A tryptophan, held on a helix among other aromatic side chains, was the landmark of this site on the target, a DUF664 domain-containing protein from Actinomycetes. The binder was a 90-residue minibinder. All structures and binding outcomes described here were predicted computationally, not measured.

Target sequence: MTHRHEDAPADEAGHGSEPSADDETRAMLLAWLGSKRRHVLAQVEAMTPEDRRTARLPSGWTPLGLVQHLTVDVERFWFAHTLAGEDVDLPEGYAGWQVAAVEDGGPHDQAVLDGYRHECVHSDEVATSLDLDDPPTRPAELPYSSLHEVLLHVLVETATHAGHLDAVRELADGGQRLVLDAPTQP

Starting binder sequence: MTNRELLRAIGVEDPEERREFFRPLFGPEPVSERTREELRRILRAIIERALREPSPEERREALRRYVRVLGRSLEPGAYPTPEDLEEILR

This is the structural model for those sequences.
Amino acid sequence: MTHRHEDAPADEAGHGSEPSADDETRAMLLAWLGSKRRHVLAQVEAMTPEDRRTARLPSGWTPLGLVQHLTVDVERFWFAHTLAGEDVDLPEGYAGWQVAAVEDGGPHDQAVLDGYRHECVHSDEVATSLDLDDPPTRPAELPYSSLHEVLLHVLVETATHAGHLDAVRELADGGQRLVLDAPTQP
Amino acid sequence: MTNRELLRAIGVEDPEERREFFRPLFGPEPVSERTREELRRILRAIIERALREPSPEERREALRRYVRVLGRSLEPGAYPTPEDLEEILR
């Protein structure tokens, strides 16, 4: 935690406001979330198309279904829909996990992965447009009362699922994620 | 109190209303007994939280919201059937 000497804004005289503690906290949370989103993508991209569609745990999820779930039920729901109040297409519950069966998996897999990337870009735009303490536009939709709480929730869920993917990846082909990468990678 | 009794306090008594309120949770296959027990605990917490609202309309609205959020948090094997739900609410 850092303290800065407080200066009142001046007209033209060298007003260079330092990032607030809230701005730094938001940036840190977004950096960690970005790290976990890249973690998810890296594991799924390393799998074959067959492994991306194979459920290896009794709970029945597939890696590709997990990415779609993160896209629609996590990123789009919390950022675009809840925080920003946008009218977006949200499948109900279970449907968010369902990825269409297709004969040619490669292009379809890429579309699902790119959909996640695009949604994450929009989520970051929403988050950076708000103050950390700002309530969601749709506060009646959730138990969380601020961008801060939403960011923590999304970070924890994404990190938990990244860990699930680590285990499934190892079961599928022996691949392992060896090192936690730096959270601030550009 | 049972989850069904708590729902009655919210004003959701009819089986058709229960199915309507919990529709975001439904999946295609029965869940395990362990999952039913976990859902029973989770649904109790949600219903009790909704009951904190001061009016019947606000309680019903809160229940709809919490159920919607829960339905986006479940893994595929944790979505109960409507029949599972009735057992969970007993």

At the start, that tryptophan, Trp97, met a binder loop in which Pro76 also rested against target Trp61, and Tyr79 against target Gly93 and Tyr94. From the binder's fourth helix, Arg68 and Arg72 formed salt bridges with target Glu141 and Asp73, respectively. Each design was compared with its parent sequence, the best one up to that point.

Gly77→Asn, in the binder loop, raised predicted affinity. Glycine had only grazed target Ser59. Asparagine lay against it, made a backbone-to-backbone hydrogen bond with it, and bonded to the backbone of target Pro58. A short amide probably suited this exposed stretch of main chain. The mutation was kept.

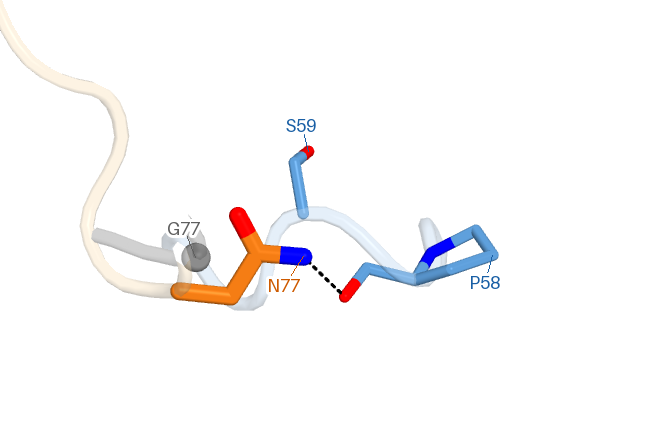
Gly77→Asn beside target Pro58 and Ser59, with the old side chain gray, the new one orange and target residues blue. These views use one predicted model apiece and draw its polar contacts as dashes; a bond that most other predictions lack is treated as absent in the text.

Leu74→Val with Glu75→Tyr made predicted binding stronger. Position 74 retained its backbone hydrogen bond to target Trp97. Glutamate had touched only Ser59 of the target, whereas tyrosine also reached Trp61, Trp97 and His161 and hydrogen-bonded to His164. Placing a ring among these aromatic residues was the likelier source of the gain, though neither mutation was tested alone. Both entered the parent sequence.

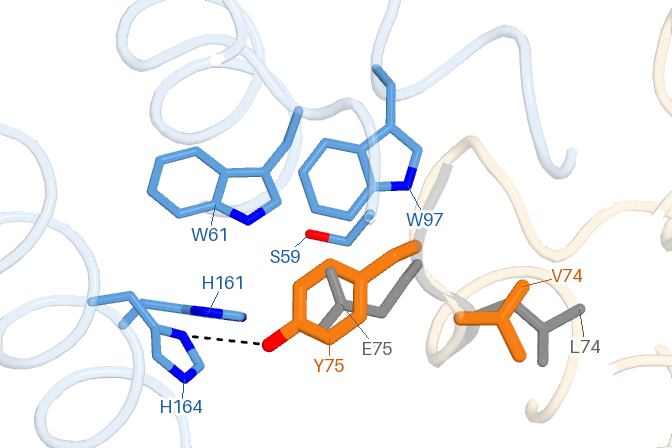
Leu74→Val and Glu75→Tyr with target Ser59, Trp61, Trp97, His161 and His164.

With Asn77→Lys, predicted affinity fell. Lysine preserved the contacts with target Ser59 but lost the hydrogen bond to Pro58, suggesting that its long, flexible side chain could not place a donor where the amide had. Asn77 stayed.

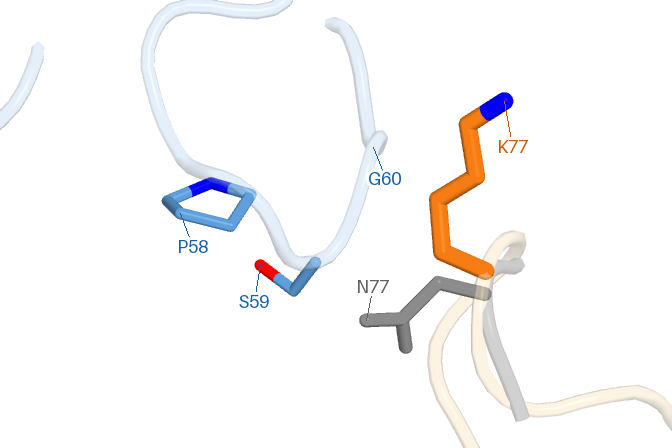
Asn77→Lys beside target Pro58, Ser59 and Gly60.

Pro76→Phe gave far weaker predicted binding and was discarded. Phenylalanine kept proline's target partners, Gly60, Trp61 and Trp97, and added Tyr94. However, binder Val74 lost its hydrogen bond to Trp97, and binder Tyr75 lost both its Trp97 contact and its bond to His164. The bulky replacement apparently displaced its neighbours in the loop.

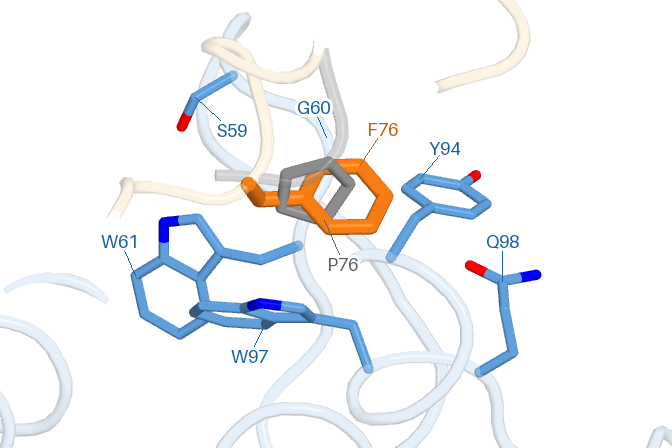
Pro76→Phe among target Gly60, Trp61, Tyr94 and Trp97.

Combining Arg65→Gln, in the fourth helix, with Pro76→Val lowered predicted affinity sharply. Glutamine lay against target Glu141 as arginine had. Valine exchanged target Gly60 for Ser59 and Tyr94, while binder Tyr75 touched His164 without hydrogen-bonding to it. The loop may have shifted, but the loss could not be assigned to either mutation, and neither was kept.

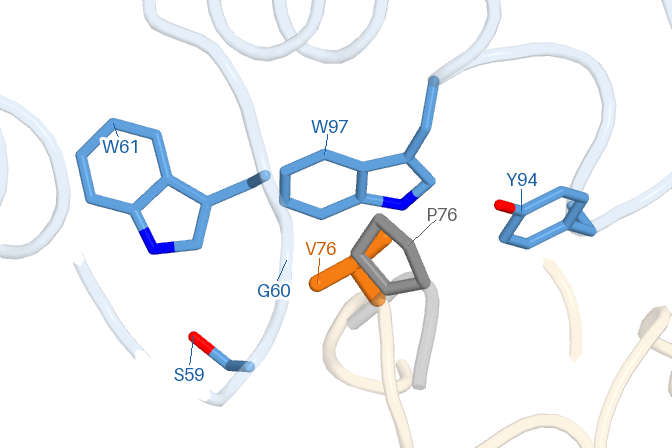
Pro76→Val with target Ser59, Gly60, Trp61, Tyr94 and Trp97.

Phe26→Leu together with Asn77→His weakened predicted binding, leaving the parent sequence unchanged. Position 26, in another binder loop, only brushed target Tyr94 with either side chain. Histidine added a hydrogen bond to the backbone of target Ser59 but, like lysine, gave up the one to Pro58, which again hinted that this bond mattered.

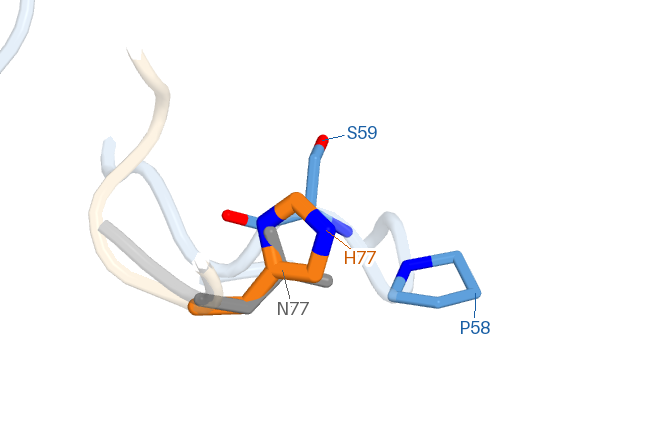
Asn77→His beside target Pro58 and Ser59.

Val69→Ile, in the fourth helix, left predicted affinity about the same. Valine had rested against target Glu141 and Leu142, which isoleucine scarcely reached despite its extra carbon. Those contacts seemed to contribute little, and valine was retained.

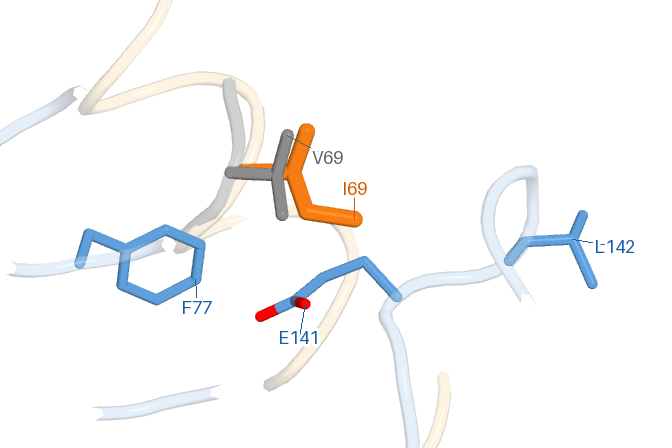
Val69→Ile near target Phe77, Glu141 and Leu142.

For Tyr75→Gly with Tyr79→Ile, predicted binding was far weaker. Tyr75 had sat among the target's tryptophans and histidines, while Tyr79 had covered Gly93, Tyr94 and Trp97, hydrogen-bonding to Trp97 and the Gly93 backbone. The mutant could not be placed reliably, so its contacts were unknown. Losing both rings plausibly removed much of the loop's grip, and the tyrosines stayed.

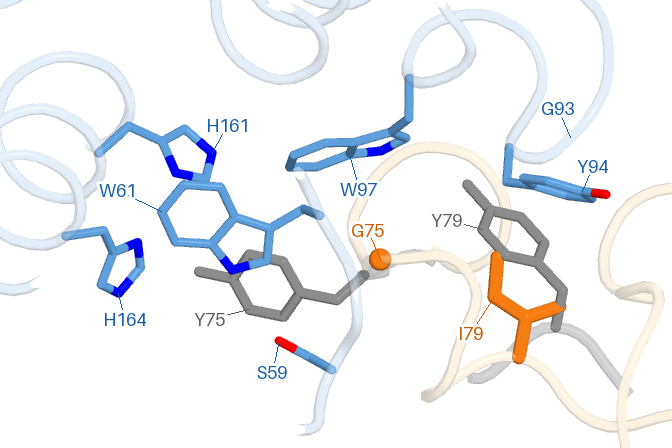
Tyr75→Gly and Tyr79→Ile with target Trp61, Gly93, Tyr94, Trp97, His161 and His164.

A design carrying Pro24→Ile, Arg65→Lys and Tyr75→Ala showed a large fall in predicted affinity and was dropped. In the parent sequence, Pro24 on the second helix had skimmed target Glu92 and Gly93, and Arg65 had touched Glu141. No trustworthy arrangement emerged for the mutant. Removal of the well-embedded Tyr75 ring was a reasonable suspect, but was not isolated.

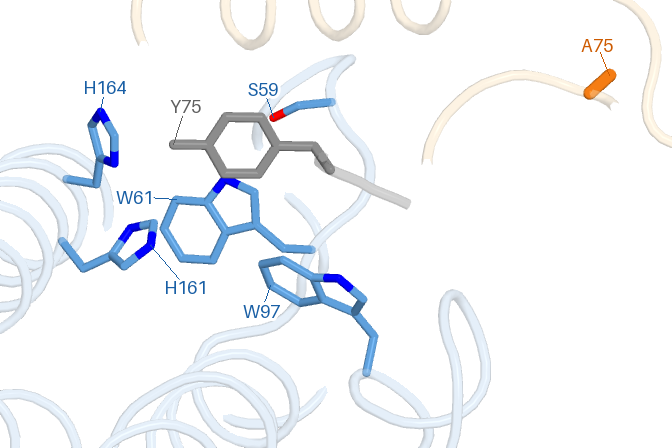
Tyr75→Ala, laid onto the earlier design's pose, with target Ser59, Trp61, Trp97, His161 and His164.

Pro76→Asn made predicted binding much weaker. Asparagine found no stable partner where proline had fitted against target Gly60, Trp61 and Trp97. Binder Val74 also lost its bond to Trp97, and Tyr75 its contact with Ser59. A flexible polar residue was presumably a poor substitute for a rigid nonpolar ring beside tryptophans. Proline remained.

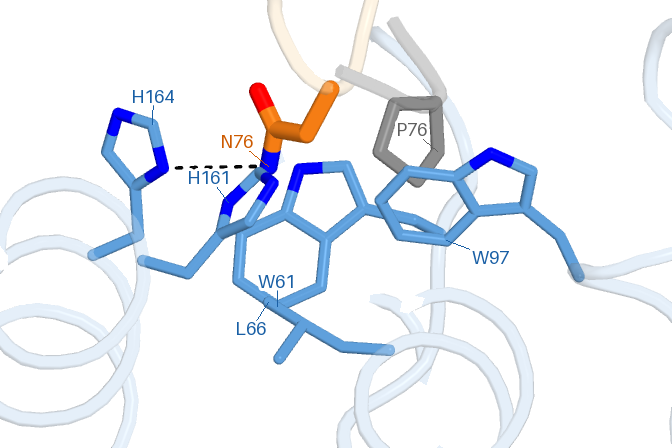
Pro76→Asn, with the old binder laid onto the new pose, near target Trp61, Leu66, Trp97, His161 and His164.

When Pro15→Glu, Arg68→Met and Val74→Leu were made together, predicted affinity rose. Position 15, on the second helix, had no lasting target contact before or after, and the restored Leu74 kept the backbone bond to Trp97. Arg68, by then paired with target Glu92, gave way to a methionine lying against target Phe77, and binder Val69 moved from Leu142 to that same ring. Nonpolar cover for Phe77 may have outweighed the salt bridge, although the mutations were not separated. All three were carried forward.

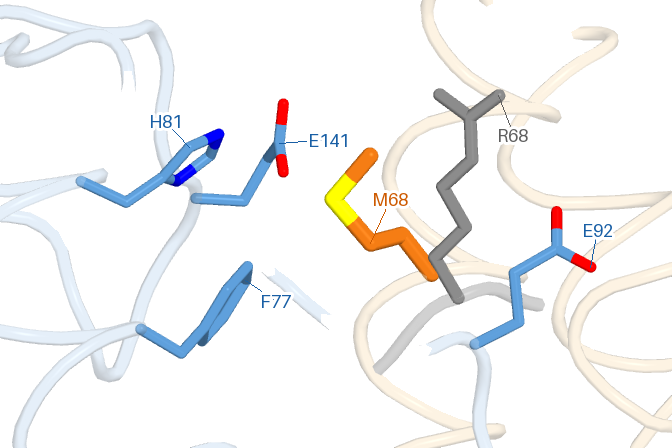
Arg68→Met with target Phe77, His81, Glu92 and Glu141.

Arg72→Ser lowered predicted affinity and was not adopted. Arginine had stretched along target Phe77 and Leu90, formed a salt bridge with Asp73 and hydrogen-bonded to the Pro91 backbone. Serine merely touched Asp73, so both reach and positive charge appeared useful here.

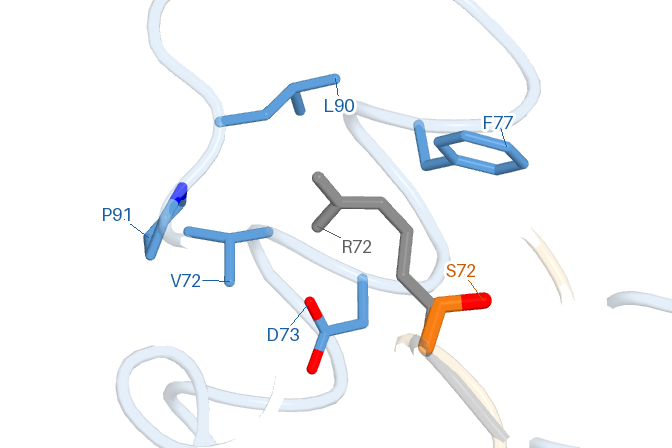
Arg72→Ser with target Asp73, Phe77, Leu90 and Pro91.

Pro76→Val, this time alone, gave weaker predicted binding. Valine kept all of proline's target partners and added Tyr94 and a backbone hydrogen bond with Ser59, so the contacts did not explain the result. Proline, which stayed, may have helped by restricting the loop's backbone.

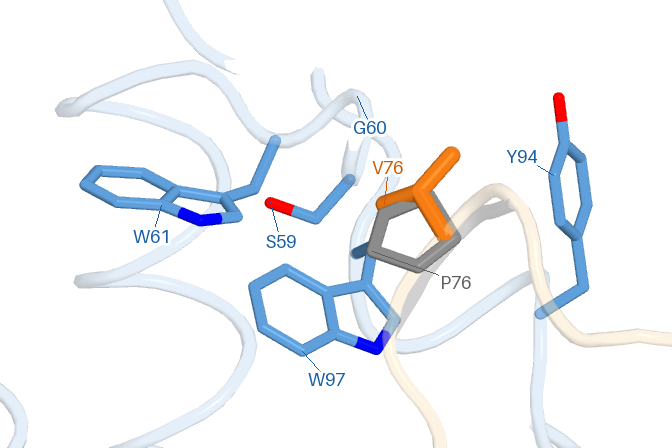
Pro76→Val beside target Ser59, Gly60, Trp61, Tyr94 and Trp97.

After Arg65→Lys, predicted affinity fell. In this parent sequence, arginine lay against target Pro139 and formed a salt bridge with Glu141, while lysine hardly met either. Charge alone seemed insufficient without arginine's length and broad guanidinium group. Arg65 was retained.

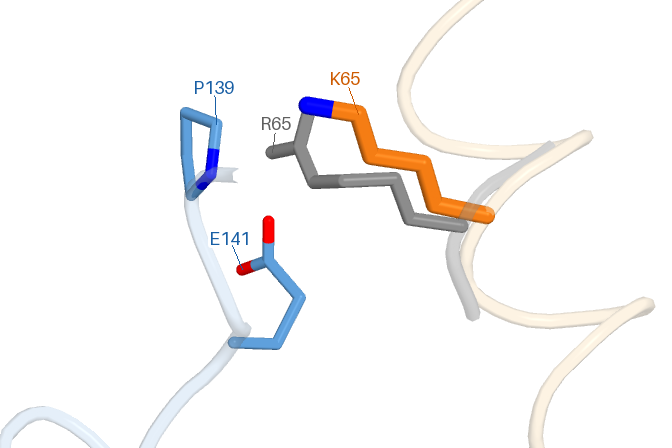
Arg65→Lys near target Pro139 and Glu141.

Pairing Arg49→His, on the third helix, with Pro76→Thr weakened predicted binding greatly. Histidine touched target Leu142 but lacked arginine's hydrogen bond to its backbone. Threonine stayed against the target's tryptophans and bonded to the backbones of Ser59 and Trp61, but left Gly60. The result fitted a preference for proline, though either mutation could have contributed. Both were set aside.

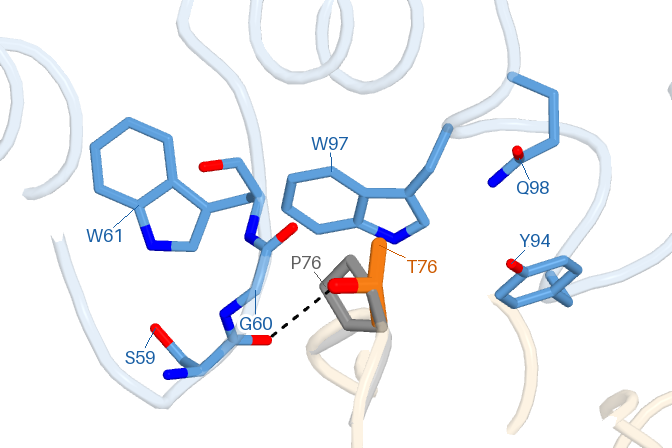
Pro76→Thr with target Ser59, Gly60, Trp61 and Trp97.

Arg72→Phe, Tyr75→Trp and Asn77→Gln together brought a steep fall in predicted affinity and were rejected. The binder's position was too uncertain for new contacts to be read. Chemically, phenylalanine could not replace the salt bridge to target Asp73, tryptophan might have crowded the space beside Trp61 and Trp97, and glutamine might have overshot Pro58. Their separate effects remained unknown.

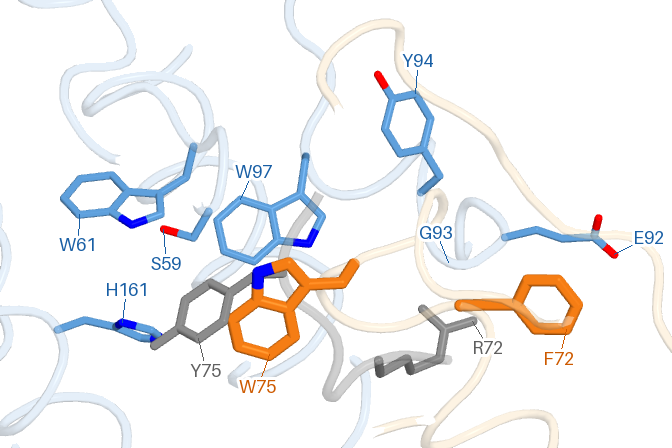
Tyr75→Trp and Arg72→Phe, laid onto the earlier design's pose, with target Trp61, Glu92, Tyr94, Trp97 and His161.

The best design overall carried Pro15→Glu, Arg68→Met, Glu75→Tyr and Gly77→Asn, with position 74 back at leucine. Its predicted binding was far stronger than that of the start, and its interface was modelled with confidence.

Final binder sequence: MTNRELLRAIGVEDEEERREFFRPLFGPEPVSERTREELRRILRAIIERALREPSPEERREALRRYVMVLGRSLYPNAYPTPEDLEEILR

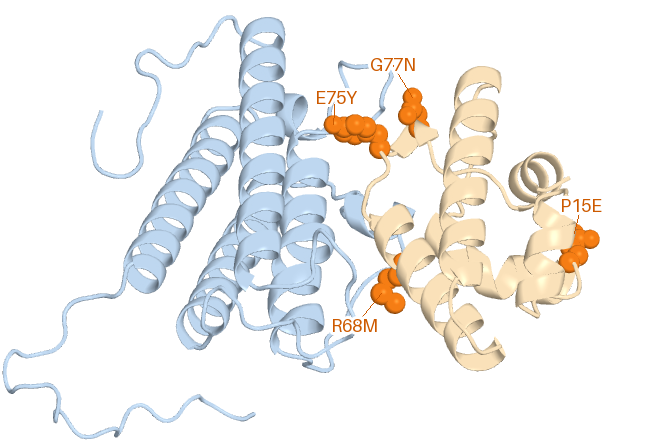
The whole final complex, with the target pale blue, the binder pale orange and side chains that differ from the start as orange spheres.

The predictions favored a binder loop fitted closely around target Trp61 and Trp97. It carried tyrosines at 75 and 79, a compact, rigid proline at 76, and an asparagine at 77 that bonded to the target backbone at Pro58 and Ser59. The Tyr75 ring contacts persisted in the best design, whereas its hydrogen bond to target His164 did not. On the fourth helix, the predictions favored arginines at 65 and 72, facing target Glu141 and Asp73, and probably nonpolar side chains at 68 and 69 over target Phe77. They disfavored every replacement tried for Pro76, longer side chains at 77, shorter ones at 65 or 72, and combinations that removed the loop's tyrosines.